The target was a bacterial DUF86 domain-containing protein. The site was a mostly helical face where acidic side chains lie beside a hydrophobic patch, and the binder was a 113-residue nanobody.

Target sequence: MSKEAYNKIISKLQKLDEYIKYLKEVQKINKNQFVEDYHFFGLAERYLQLSIEILLDVGKLLIVIKGLKRPEENQEIFSALCDEKIISEKLADNLMGIANFRNILVHDYEKIDREIVYEKLRDNLEDFENFRKEIVGYVNKHI

Starting nanobody: EVQLVESGGGVVQPGGSLRLSCVASRIDLSIYVMAWYRQTPGNQRDWLATISTGGRAIYADSVKGRFTVSRDNAKNTVYLQMNSLRPEDTALYYCRDSFRNYWGQGTLVTVSS

Modelled complex:
């Protein structure tokens, strides 16, 4: 891949690291405080969305670099990366679920409640970290 | 509350086929990513397949080419077609809603040699 494409991916992953840092601070808040205070669940909701958008953006860049057909749906970006062996099967399964959450957040917000946001904050930060690790591993081997 | 109900399990000889169904109530499956897992006693649940809302699927290497996941959104149902079954496929099979992490109660598949 070109030096420019590599640098763009690394820059996006650095921004992801920043969002993960913020999410980890909110993750320290107990469930009752989290669901009662819109400052916590609002911040978590926003940074979860922004983090997922970075994952999608990096995935779209890699699809273009590899000359692959662009998926019609965002969640299929991760299945395409898995088919190309860019990410593991386990991570692709988890990220398809996270992409599903982002789609509902944007299009069917009524189905998102504070407990769902808390569950994603509790359970899915590791998936963002694993994405960063697997993408860095891939792009360093294919410079 | 939301319920996922698996069915179609049973006893089958090696090389045989089964079709599992997962029917949902109180949620509309058409907007959710769905997955199939299996579990043997004393082991973690193993991921088998995941299907997008648009019907595109990914599979674990251990079942690729033998298992096919599909969905019928009009029936609020996800299917797992299992072909060329082997004794190591004996397990309790679960469907999963990946959005809220809901699980069904499982359906038992036994492949007897």
């Amino acid at each position: 891949m070109s030096k420019e494409a590599y640098n763009k991916i690394i820059s996006k992953l650095q921004k992801l690291d920043e969002y993960i840092k913020y999410l980890k601070e909110v993750q320290k808040i107990n469930k009752n405080q989290f669901v009662e205070d819109y400052h916590f669940f609002g911040l978590a909701e926003r940074y979860l969305q922004l983090s997922i958008e970075i994952l999608l953006d990096v995935g779209k860049l890699l699809i273009v670099i590899k000359g692959l057909k662009r998926p019609e749906e965002n969640q299929e970006i991760f299945s395409a990366l898995c088919d190309e062996k860019i990410i593991s099967e386990k991570l692709a399964d988890n990220l398809m679920g996270i992409a599903n959450f982002r789609n509902i957040l944007v299009h069917d917000y009524e189905k998102i409640d504070r407990e769902i946001v808390y569950e994603k904050l509790r359970d899915n930060l590791e998936d963002f970290e694993n994405f960063r690790k697997e993408i860095v591993g891939y792009v360093n081997k294919h410079i | 509350e939301v319920q996922l109900v698996e069915s179609g399990g049973g006893v089958v000889q090696p090389g045989g086929s089964l079709r599992l169904s997962c029917v949902a109530s109180r949620i509309d499956l058409s907007i959710y990513v769905m997955a199939w897992y299996r579990q043997t006693p004393g082991n973690q649940r193993d991921w088998l397949a995941t299907i997008s809302t648009g019907g595109r699927a990914i599979y674990a290497d251990s079942v690729k080419g033998r298992f096919t996941v599909s969905r019928d959104n009009a029936k609020n149902t996800v299917y797992l077609q299992m072909n060329s079954l082997r004794p190591e496929d004996t397990a309790l099979y679960y469907c999963r809603d990946s959005f809220r992490n809901y699980w069904g109660q499982g359906t038992l598949v036994t492949v007897s040699s």

Structures and outcomes alike were computed, not measured in the lab. Residues are numbered sequentially along each chain, without an antibody numbering scheme. Each round made substitutions in the parent, the best nanobody up to that point.

Round 1 changed CDR3: S to G at position 98, F to M at 99 and R to N at 100. The binder bearing these was predicted to underperform the parent by far. Its F99 had rested against target F101, I104, I112 and I116, and its R100 had formed a salt bridge with target E119. The variant could not be placed reliably. Losing the ring or the charge could have been responsible.

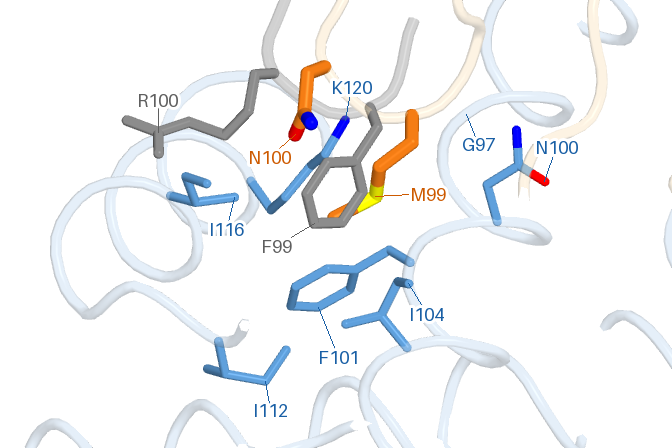
F to M at 99 and R to N at 100 near target F101, I104, I112 and I116, with old side chains gray, new ones orange and target residues blue. Throughout, dashed lines are the polar contacts of just the one model drawn; the discussion ignores those that don't recur across predictions.

Round 2 made T to D at position 53 and G to R at 54 in CDR2, with R to N at 96 in CDR3. Predicted binding dropped sharply, leaving no dependable pose. Binder T53 had hydrogen-bonded to target E73 and Q75, the G54 backbone to target E73, and R96 had paired with target D93. An aspartate beside E73 might be repelled, though no substitution was isolated.

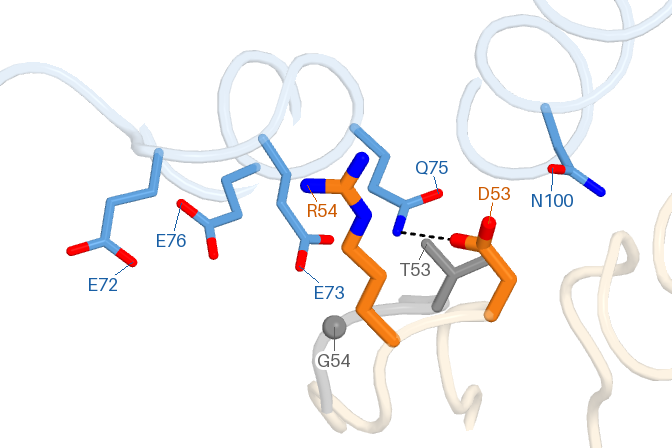
T to D at 53 and G to R at 54 near target E73, Q75 and E76.

Round 3 made Y to I at position 59 in CDR2. The mutant looked like an improvement in the prediction and became the parent. Both side chains only grazed target E89. A salt bridge appeared between binder D61 and target K85, but the local contacts did not explain the gain.

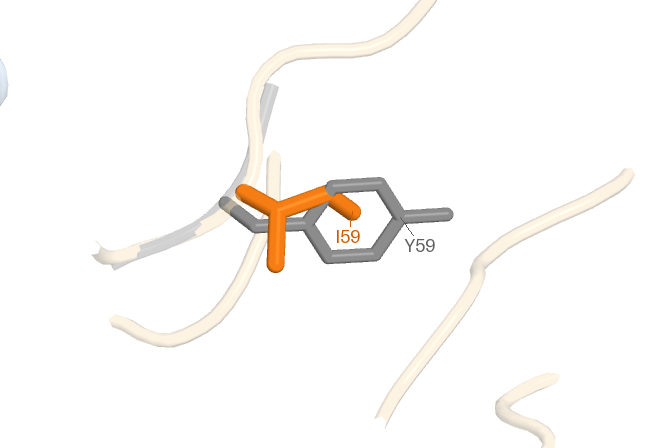
Y to I at 59, with no target residue close enough to be drawn.

Round 4 combined V to L at position 33 in CDR1 with I to W at 51 and S to F at 52 in CDR2. Following these, the binder was expected to bind far less tightly, and no convincing complex emerged. Binder V33 had nestled against target Q75, M96 and N100, I51 had brushed target M96, and S52 had hydrogen-bonded to target E76. All three replacements were larger, which suggested crowding.

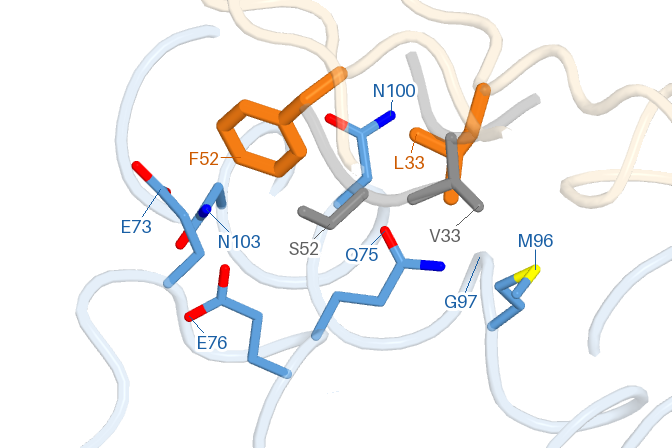
V to L at 33 and S to F at 52 near target Q75, E76, M96 and N100.

Round 5 made Y to R at position 32 in CDR1. This binder underperformed the parent in the prediction. The tyrosine had leaned on target I104, whereas arginine hardly reached I104 or N100. New hydrogen bonds formed elsewhere, but binder F99 lost target I116 and binder I58 lost target A92. An aromatic ring probably suited this hydrophobic edge better than a charge.

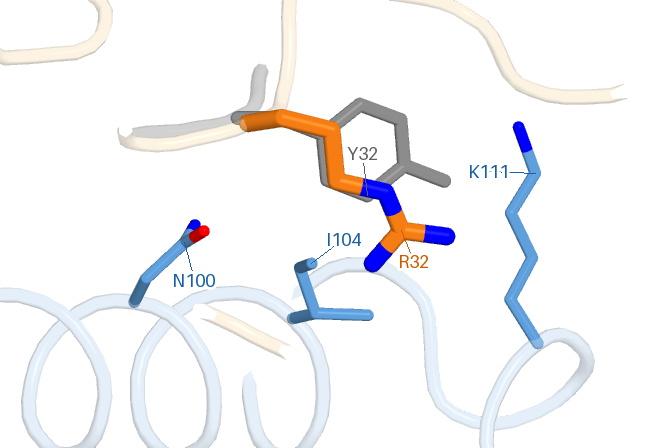
Y to R at 32 near target N100, I104 and K111.

Round 6 made S to A at position 98, and computed binding went down. Serine had lightly touched target D93, G97 and K120. Alanine settled against target M96 and the pose shifted, with binder V33 losing M96 and framework W47 losing target E89 and D93. The new contact apparently did not make up for those it displaced.

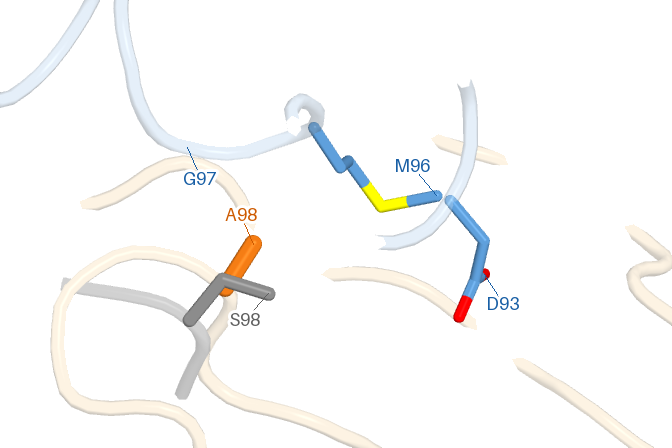
S to A at 98 near target D93, M96 and G97.

Round 7 paired I to L at position 31 in CDR1 with R to W at 100. The prediction looked like a large step backward, with no reliable placement. Binder I31 had lain against target K111 and made a backbone hydrogen bond to target N100. In this parent, R100 contacted target I116 and formed a salt bridge with target D113. Tryptophan could not keep that bridge, though the leucine may also have contributed.

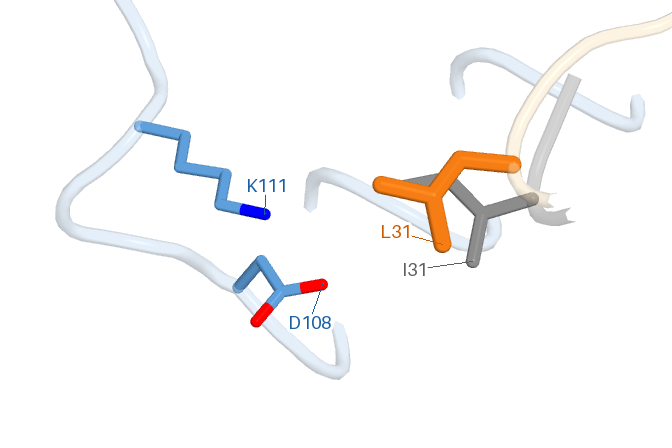
I to L at 31 near target D108 and K111.

Round 8 made S to R at position 52, R to Y at 56 and S to K at 98. Afterward, the binder was expected to bind much more weakly. Binder S52 and R56 had both contacted target E76, while S98 had sat loosely by target D93. With no trustworthy new pose, the three effects could not be separated.

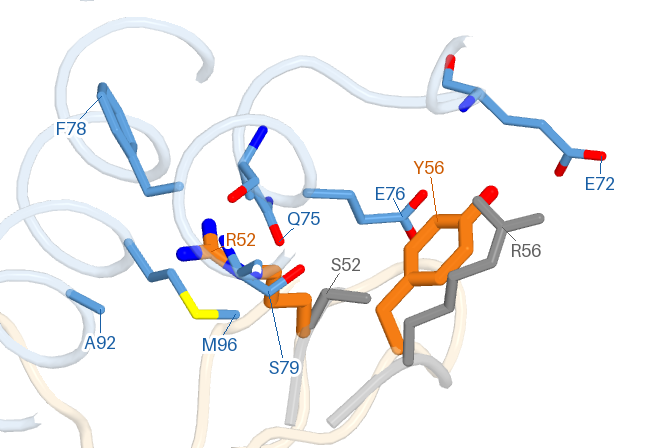
S to R at 52 and R to Y at 56, laid onto the earlier design's pose near target Q75, E76 and S79.

Round 9 made S to Y at position 52. The binder bearing it fell far below the parent in the prediction and found no settled pose. Serine had fitted against target Q75 while hydrogen-bonding to E76. Tyrosine also has a hydroxyl, but carries it on a large ring that probably did not fit.

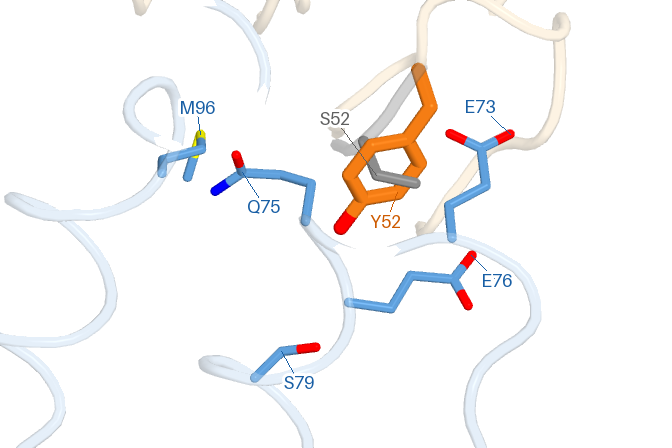
S to Y at 52 near target Q75, E76, S79 and M96.

Round 10 made T to P at position 50 in CDR2. Modelled binding fell steeply, and the complex became uncertain. Threonine had both hydrogen-bonded to target D93 and touched target M96. Proline cannot donate a hydrogen bond and may also have distorted the strand.

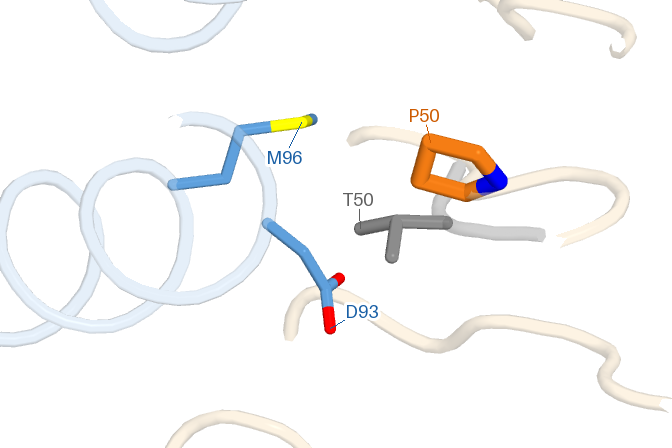
T to P at 50 near target D93 and M96.

Round 11 made S to I at position 52. In the prediction this looked like a major setback, again without a credible pose. Isoleucine had no hydroxyl to offer target E76, and its branched side chain likely crowded target Q75.

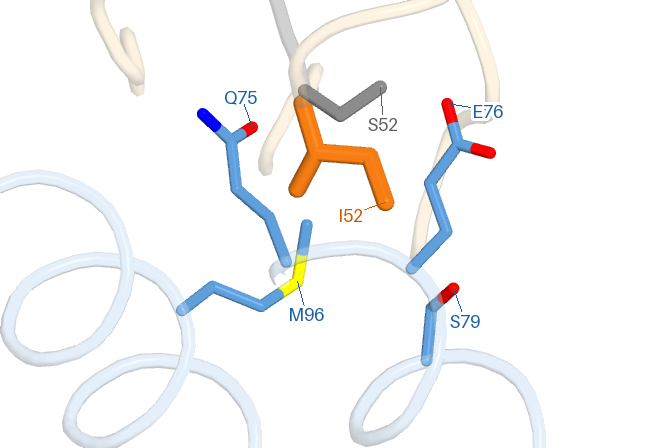
S to I at 52, laid onto the earlier design's pose near target Q75, E76, S79 and M96.

Round 12 made S to G at position 30, A to T at 57 and S to K at 98. Following these, the binder was predicted to bind more tightly, and it became the parent. Positions 30 and 57 made no steady target contact before or after. Where serine had made only glancing contacts, K98 formed a salt bridge with target D93 and a backbone hydrogen bond to target K120. Binder K64 also paired with target E89, while binder R96 and D61 lost their salt bridges. Lysine was a plausible source of the gain, but was not tested alone.

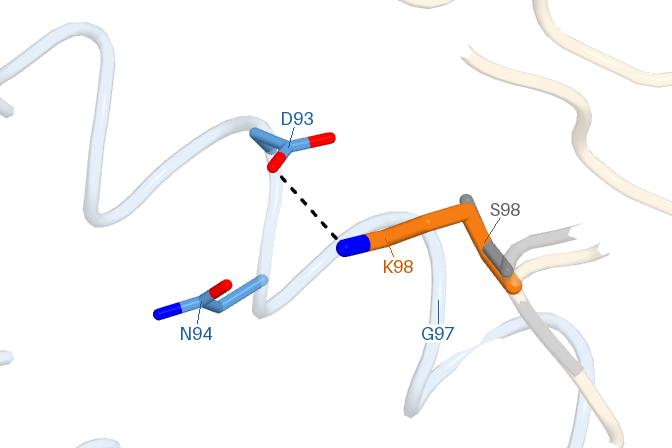
S to K at 98 near target D93, N94 and G97.

Round 13 made S to R at position 52 by itself. The variant was predicted to do far worse than the parent and could not be positioned with confidence. Serine had been tucked against target Q75 and E76, hydrogen-bonding to the latter. Arginine's charge should complement E76, so its size was the likelier problem. This substitution might also have been enough to explain round 8.

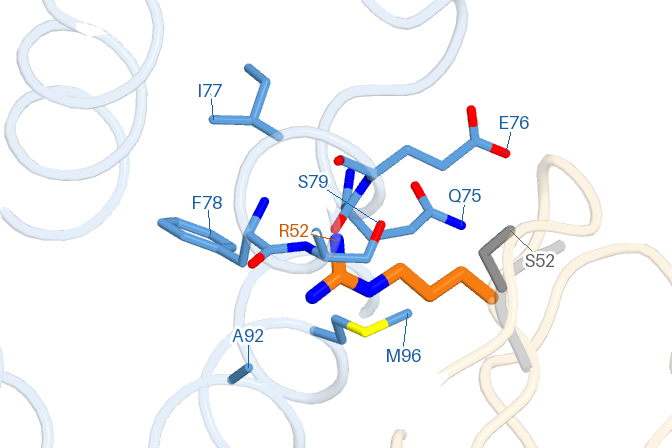
S to R at 52, laid onto the earlier design's pose near target Q75, E76, F78 and S79.

Round 14 made T to N at position 53, G to A at 54 and R to Q at 56. Predicted binding went down. Binder N53 kept the hydrogen bond to target Q75 but lost threonine's packing, and position 54 stayed marginal. Binder R56 had reached target E76, S79, A80 and D83, forming a salt bridge with D83, whereas glutamine engaged only E76. Binder S52 also lost its hold on E76. The loop's thinner contacts probably accounted for the decline.

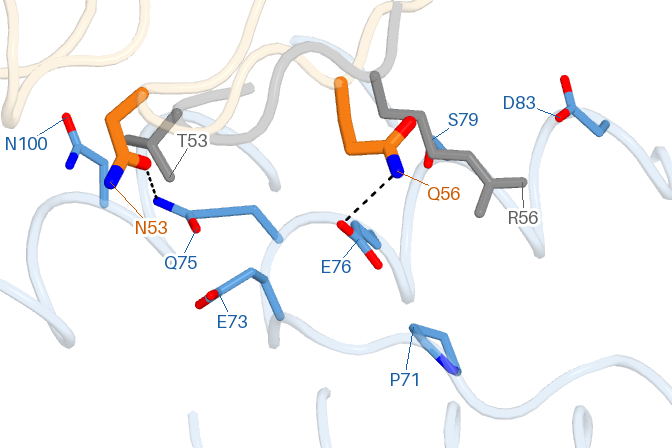
R to Q at 56 and T to N at 53 near target Q75, E76, S79 and D83.

Round 15 made G to S at position 30 and I to Y at 59, restoring both starting residues. The mutant looked better in the prediction and became the parent. Position 30 still had no steady contact, and position 59 still only skimmed target E89. Binder K98 gained contact with target G97, while binder Y37 and D61 lost hydrogen bonds to target D93 and E89, respectively. These contacts did not explain the gain, and the earlier benefit of I59 may have depended on its background.

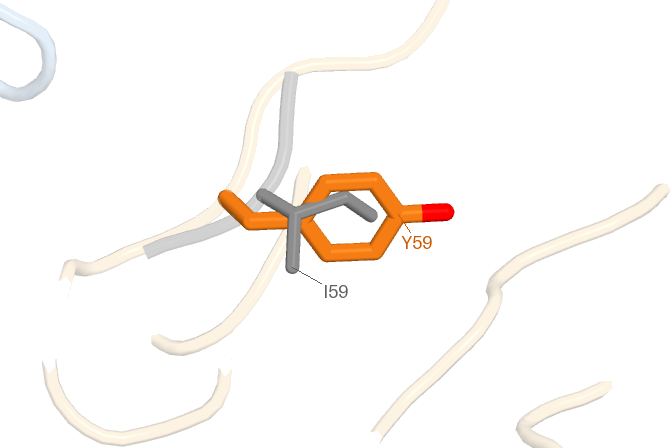
I to Y at 59, with no target residue near enough to be drawn.

Round 16 made V to A at position 33. The binder was then expected to bind far less tightly. Alanine kept the backbone hydrogen bond and packing with target N100, but no longer reached target Q75 or M96. Extra hydrogen bonds from binder T53 did not compensate, suggesting that valine's methyl groups filled an important space.

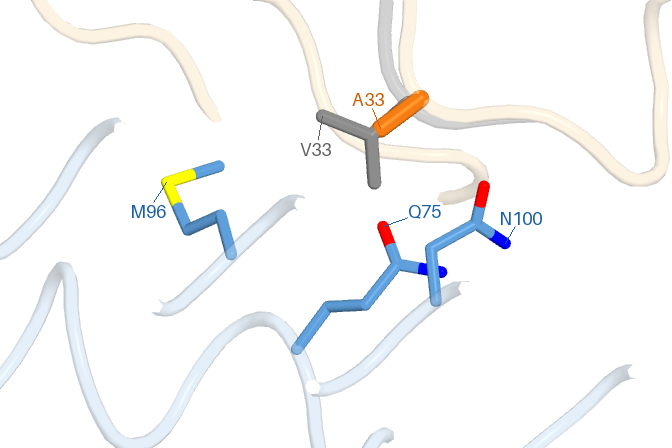
V to A at 33 near target Q75, M96 and N100.

The best design came from round 15. It differed from the start only by A to T at position 57 and S to K at 98, and was predicted to bind far better, with a confidently modelled interface.

Final nanobody: EVQLVESGGGVVQPGGSLRLSCVASRIDLSIYVMAWYRQTPGNQRDWLATISTGGRTIYADSVKGRFTVSRDNAKNTVYLQMNSLRPEDTALYYCRDKFRNYWGQGTLVTVSS

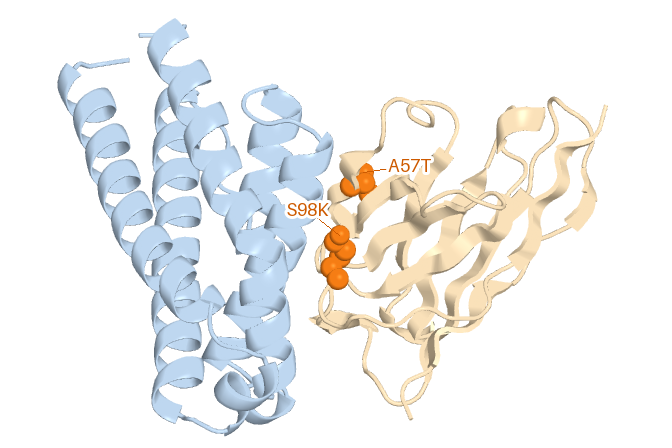
The whole final complex, with the target pale blue, the binder pale orange and side chains that differ from the start as orange spheres.

Overall, the predictions favored a close fit around target Q75, E76 and M96, with valine at binder position 33, a small hydrogen-bonding serine at 52, and I58 lying over M96. Target D93 was best met by the donors T50 and W47 together with a positive K98, although that lysine's benefit was never separated from that of T57. Aromatic rings at binder positions 32 and 99 covered the hydrophobic patch around target I104. Binder I31, T53 and R56 also held the interface, but were only ever changed in combination. The predictions argued against bulk at 52, alanine at 33 or 98, proline at 50 and arginine at 32.